Biochemist: What surface does this 80-residue minibinder cover on its target, the lactose-specific phosphotransferase enzyme IIA component from Bacillota?

The target sequence is: MNYEEISFSIISYAGDAFATMREAINFAKKGEFEKAEETFQKAKDTLMEAHNVHTKLIVAETEGKTPEFSILLSHAQDTMMNAILFETITEEFIEMYKNK

The starting binder is: QLKRAKKLEILLEKIAKKQKKIAKFTRQLFFEEKNSKYPDNKEKLDLLKFIYEHTKQKYEIFKELLEDLKELIKEAEKKQ

Predicted starting complex, target first:
Amino acid sequence: MNYEEISFSIISYAGDAFATMREAINFAKKGEFEKAEETFQKAKDTLMEAHNVHTKLIVAETEGKTPEFSILLSHAQDTMMNAILFETITEEFIEMYKNK
Amino acid sequence: QLKRAKKLEILLEKIAKKQKKIAKFTRQLFFEEKNSKYPDNKEKLDLLKFIYEHTKQKYEIFKELLEDLKELIKEAEKKQ
């Protein structure tokens, strides 16, 4: 298993989702709520891709294929967790701007 | 909704603070590696720099959102 390739893939998908969620919040801040929801859905789809790649790490670990320590892999995990949390934060921000 | 927004503010402050600590620690690792006696560490230095910059970008985004949330809370308090 190429842990470097998997790590960069997670970072890429989760990072893209994060940036797209930021864009969705900015649309909501400007009162463009249809665009905000559309952009947020796009971000959620991208986050699903990150989750699919992340699952490969879980499967590898359960098969006893322990990766060498890698700060890159650690950053990939951090990036994925931040994006998952940010999904909830984004939902809250869009709702707050809608009810402003 | 105001109570929920204030709870989110506390959460965002904690997240931003943690991102800042991670960025600071990563930068520290970069300079420790740069000053090491390793014969060839370019790939590791490039990786640490990438992680530092990426973490710093997330910190700045959380900081920006925190300011936006504080404004939303202030506006909600005026309506009470």

Structural biologist: A helical face with many hydrophobic side chains, including the target's F18, I71, F86 and F93, mixed with polar and charged ones. Two binder helices lie against it. All the structures and outcomes here are computed predictions about that interface, with nothing measured. Each variant is compared with the baseline, the best design so far.

Biochemist: Does R4I damage the interface?

Structural biologist: Yes, predicted binding suffers. R4, in the binder's first helix, forms a salt bridge with the target's E92. Isoleucine is uncharged and hardly reaches it. Binder D68 gains packing against target K29, apparently too little to compensate.

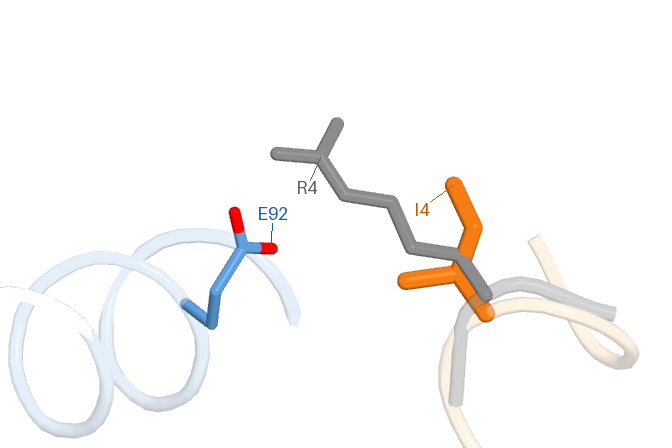
R4I beside target E92, with the old side chain in gray, the new one in orange and target residues in blue. The close-ups each come from a single predicted structure, whose polar contacts are dashed; some don't hold up in repeat predictions, and the text doesn't count them.

Biochemist: Is L65A a stronger or a weaker binder than the baseline?

Structural biologist: A weaker one, by prediction. L65, in the second helix, rests against the target's I25, F86 and F93. Alanine keeps both phenylalanines but loses I25, probably leaving this hydrophobic patch underfilled. Contacts shift elsewhere too: despite some gains, binder H54 loses target H75, and binder K58 loses its salt bridge to target D78.

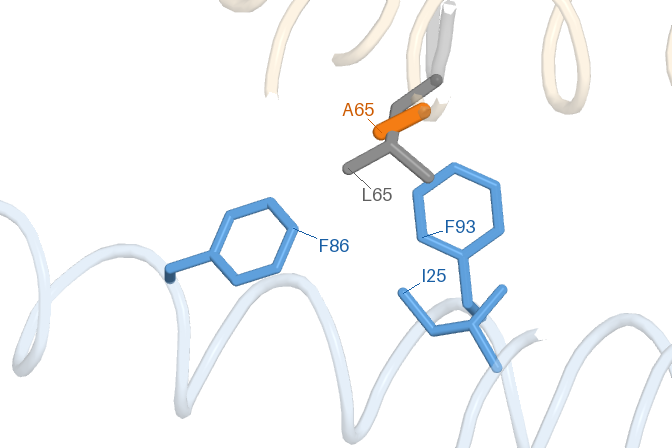
L65A with target I25, F86 and F93.

Biochemist: How would L69I change engagement with the target?

Structural biologist: Predicted engagement is about the same, so the baseline stays. One turn further along the second helix, either isomer lies against the target's F93 and M96, suggesting some tolerance for shape. Binder A5 also picks up M96, without evident benefit.

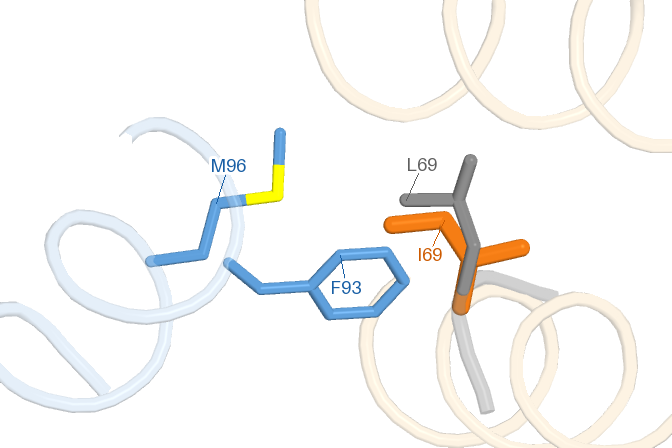
L69I with target F93 and M96.

Biochemist: Does Q19N harm the interface?

Structural biologist: Yes, binding is expected to suffer. Q19, in the first helix, hydrogen-bonds to the target's N82. Asparagine has the same amide on a shorter chain, and in this model finds no stable partner. The salt bridge from binder K58 to target D78 also goes, and both losses may matter.

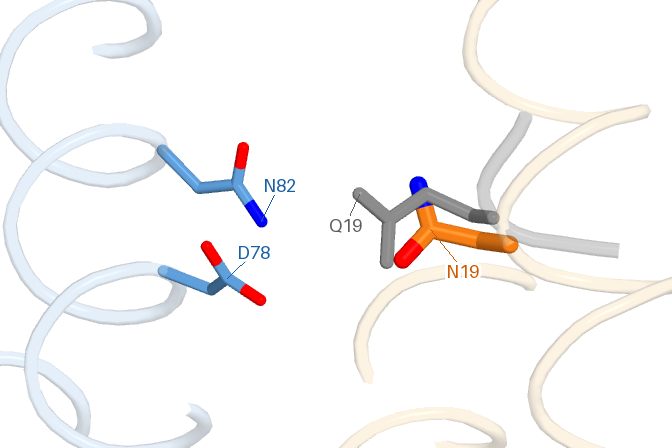
Q19N with target D78 and N82.

Biochemist: Which describes L48N better, stronger or weaker?

Structural biologist: Stronger, in the prediction, and it becomes the baseline. L48, in the second helix, packs against the target's I71, which asparagine only grazes. However, L29 of the binder's first helix now meets I71. The gain may come from that rearrangement more than from any bond asparagine makes.

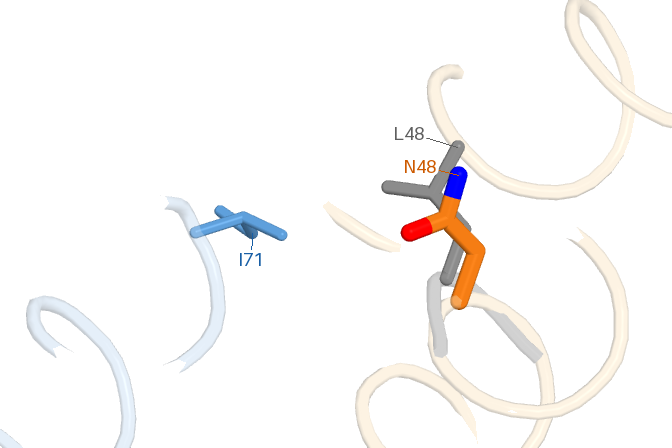
L48N beside target I71.

Biochemist: With L48N carried forward, what does H54D do to engagement?

Structural biologist: It weakens predicted engagement. H54, in the second helix, both hydrogen-bonds to and packs against the target's H75. Aspartate does both too, so the contacts don't explain the drop. Possibly a ring suits this spot better than a small, charged group.

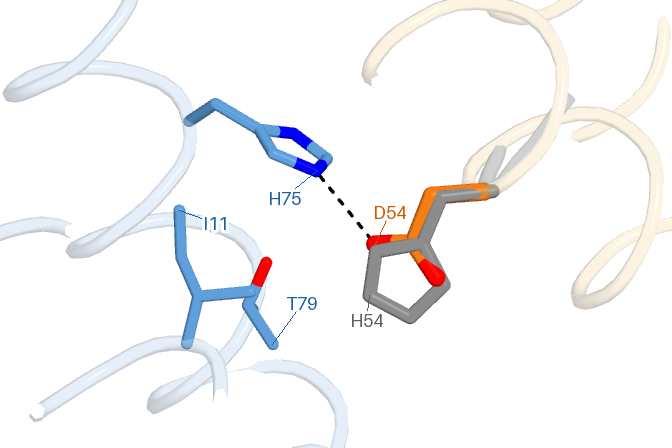
H54D with target I11, H75 and T79.

Biochemist: Does E64H hurt the interface?

Structural biologist: Yes, modelled binding suffers. E64, in the second helix, forms a salt bridge with the target's R22, whereas histidine makes no lasting target contact. Being mostly neutral, it is probably a poor substitute for a carboxylate facing arginine.

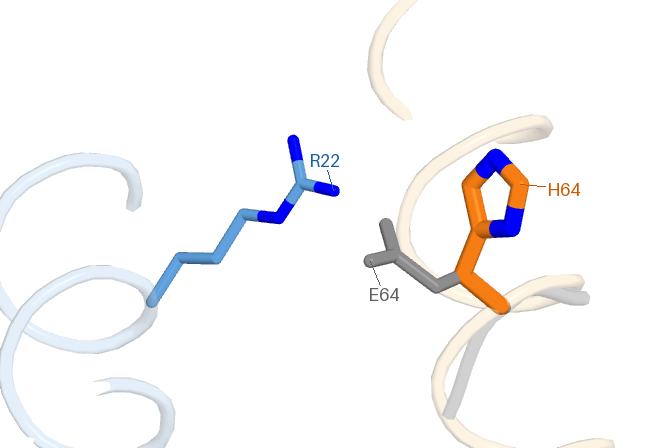
E64H beside target R22.

Biochemist: Is L29F stronger or weaker than the baseline?

Structural biologist: Much weaker, by prediction. Binder L29 is the residue that moved onto the target's I71, and phenylalanine fails to hold that contact or any other with the target. Both are hydrophobic, so I suspect the larger, rigid ring fits badly.

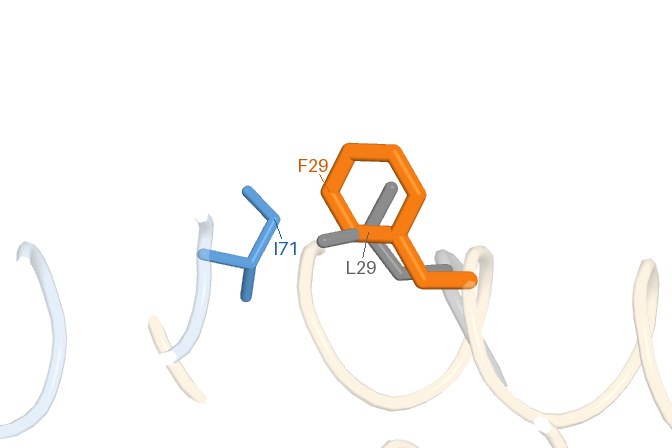
L29F beside target I71.

Biochemist: How would K58Y affect engagement?

Structural biologist: Computed engagement is essentially unchanged, and we keep lysine. In this baseline, K58 of the second helix packs against the target's F18 without its original salt bridge. Tyrosine preserves that packing, so the charge seems dispensable here. Binder L65 slips off target I25, with little net effect.

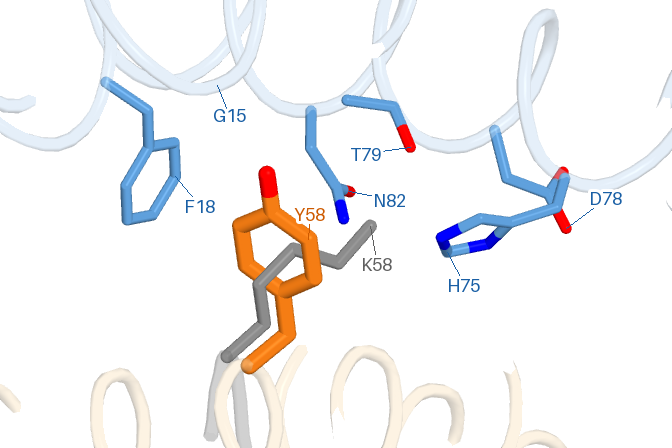
K58Y with target G15, F18, H75, D78, T79 and N82.

Biochemist: Does K58H damage the interface?

Structural biologist: Yes, predicted binding suffers badly. Histidine leaves the target's F18, instead packing on its T79 and hydrogen-bonding to its N82. Lysine and tyrosine both reach F18, which suggests that covering this ring is worth more than the new contacts.

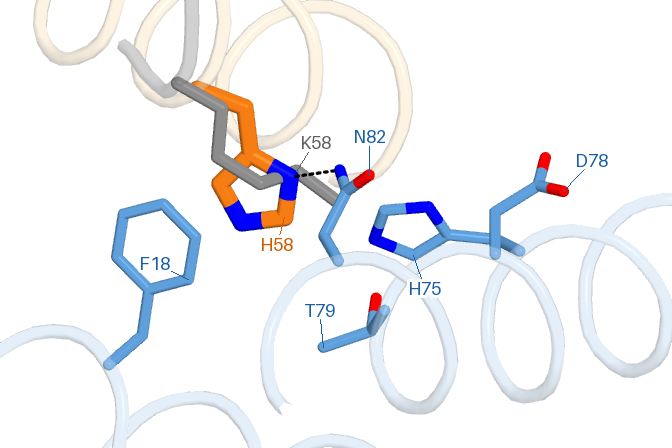
K58H with target F18, H75, D78, T79 and N82.

Biochemist: Does Q19L make a stronger binder or a weaker one?

Structural biologist: A far weaker one is predicted. Binder Q19 only brushes the target's N82 in this baseline, and leucine, whose side chain cannot hydrogen-bond, makes no stable contact. That small local change may matter less than the wider shift. Although a few contacts appear elsewhere, binder I15 loses target L85, and binder L29 and I51 both lose target I71.

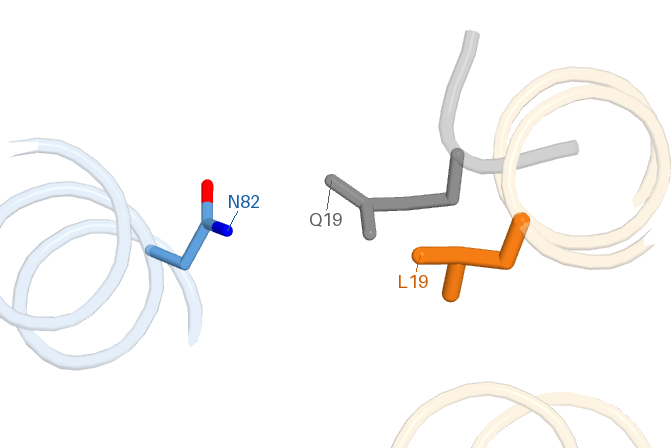
Q19L beside target N82.

Biochemist: What would F50Y do to engagement?

Structural biologist: It leaves predicted engagement about level, so phenylalanine stays. F50, in the second helix, packs against the target's I11, while tyrosine only skims I11 and the target's H75. There seems to be room for the hydroxyl, but no reward for it.

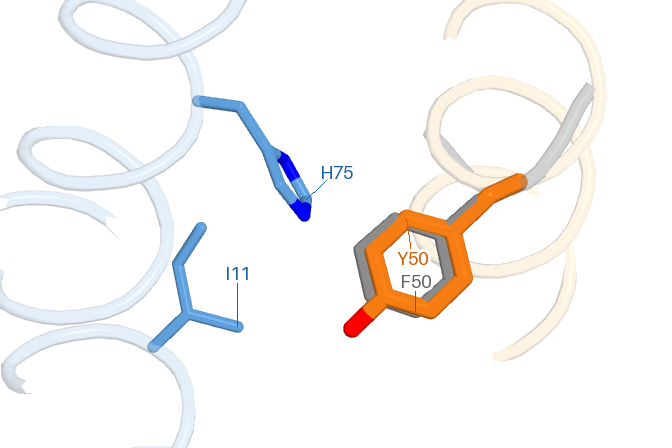
F50Y with target I11 and H75.

Biochemist: Does Q1W harm the interface?

Structural biologist: Yes, a large loss of binding is predicted. Q1, in a loop at the binder's N-terminus, hardly touches the target's M96 and N99. Tryptophan packs against M96 and hydrogen-bonds to its backbone, but binder L72 loses its own contact with M96. The bulky ring may disturb existing packing, though that hardly explains so large a drop.

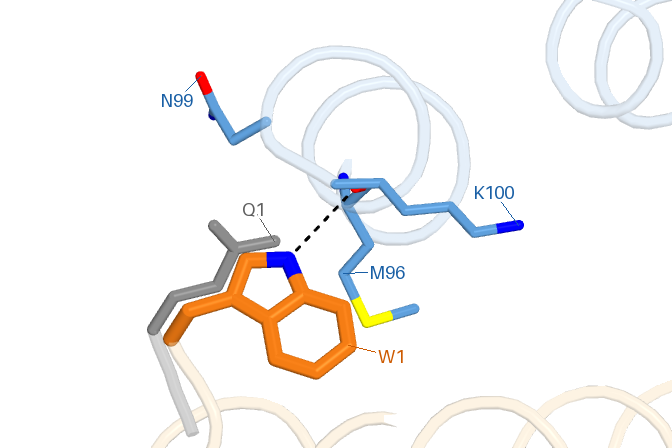
Q1W with target M96, N99 and K100.

Biochemist: Which is R4M, stronger or weaker?

Structural biologist: Much weaker, according to the prediction. Methionine is long and flexible but, like isoleucine, cannot form the salt bridge to the target's E92, so arginine's charge probably matters. As with Q19L, a few contacts appear elsewhere while binder I15 loses target L85, and binder L29 and I51 lose target I71.

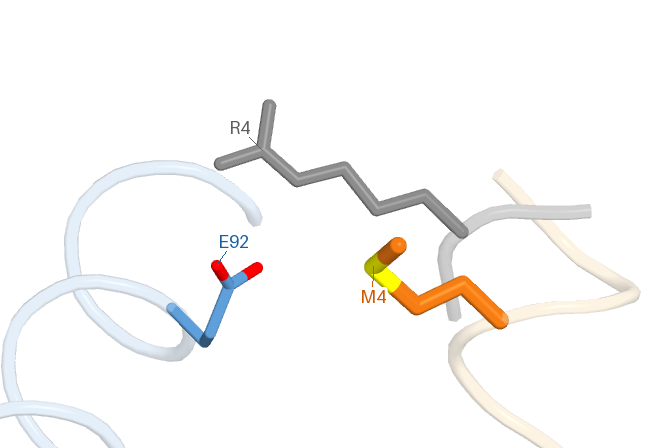
R4M beside target E92.

Biochemist: How would L47V change engagement?

Structural biologist: It sharply weakens predicted engagement. L47, in the second helix, sits against the target's F8 and L72, and valine keeps both. Binder F50, I51 and H54 gain contacts, but the same packing on target L85 and I71 disappears again. Perhaps the shorter side chain lets the binder settle differently.

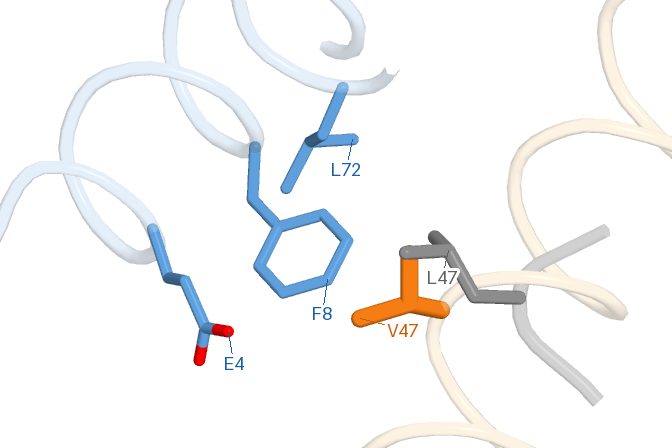
L47V with target E4, F8 and L72.

Biochemist: Does Q19N damage the interface when L48N is present?

Structural biologist: No, it is predicted to benefit binding, and it joins the baseline. Where glutamine now only brushes the target's N82, asparagine hydrogen-bonds to it, and binder F62 packs against N82 as well. This mutation fared worse in the starting design, so L48N presumably changes the geometry enough to suit the shorter amide.

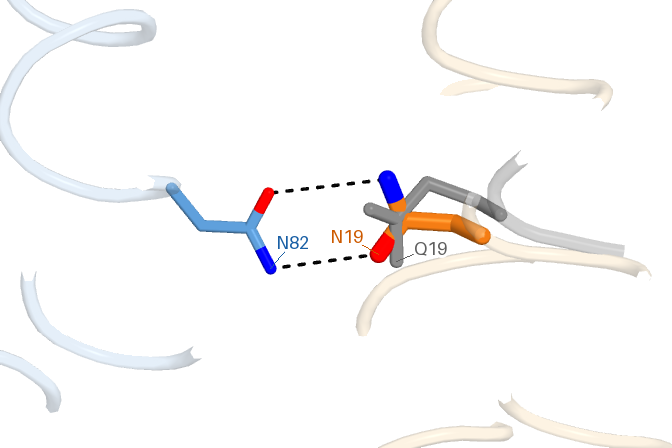
Q19N beside target N82.

Biochemist: Which design is best overall?

Structural biologist: Q19N+L48N. Its predicted binding is far better than the starting design's, and its interface is modelled with confidence.

Its sequence is: QLKRAKKLEILLEKIAKKNKKIAKFTRQLFFEEKNSKYPDNKEKLDLNKFIYEHTKQKYEIFKELLEDLKELIKEAEKKQ

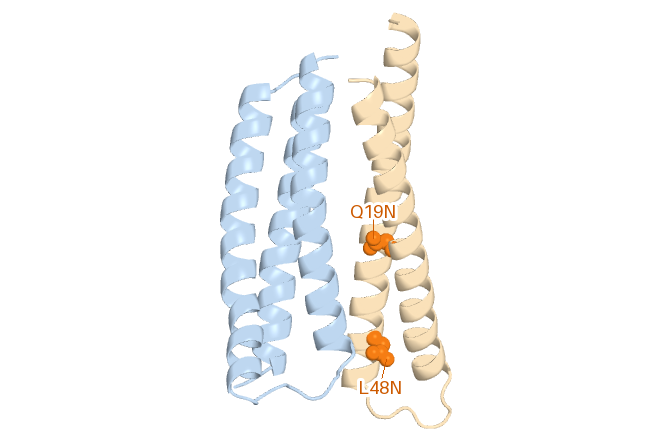
The final complex, with the target pale blue, the binder pale orange and the side chains changed by Q19N+L48N as orange spheres.

Biochemist: So what does this target want from a binder?

Structural biologist: The predictions favor well-fitted hydrophobic packing. That means leucine at binder 65 over target I25, F86 and F93, leucine or isoleucine at binder 69 over target F93 and M96, and leucines at binder 29 and 47 against target I71 and F8. Binder 58 should reach target F18, as lysine and tyrosine do, and binder 50 accepts phenylalanine or tyrosine. Binder L8, L12, I15, I51, I61, F62 and L72 complete the packing, though no variant tests them.

Among polar contacts, they favor arginine at binder 4 opposite target E92, glutamate at binder 64 opposite target R22, and histidine at binder 54 against target H75. Binder D68 and E75 add untested salt bridges to target K29 and K100. Binder 19 does best with an amide that hydrogen-bonds to target N82, which means asparagine once binder 48 is asparagine too.

They disfavor removing the charges at binder 4 and 64, shrinking the leucines at 47 and 65, putting large rings at 1 and 29, or using leucine at 19, aspartate at 54 or histidine at 58. A new contact is not enough if it costs the packing already in place.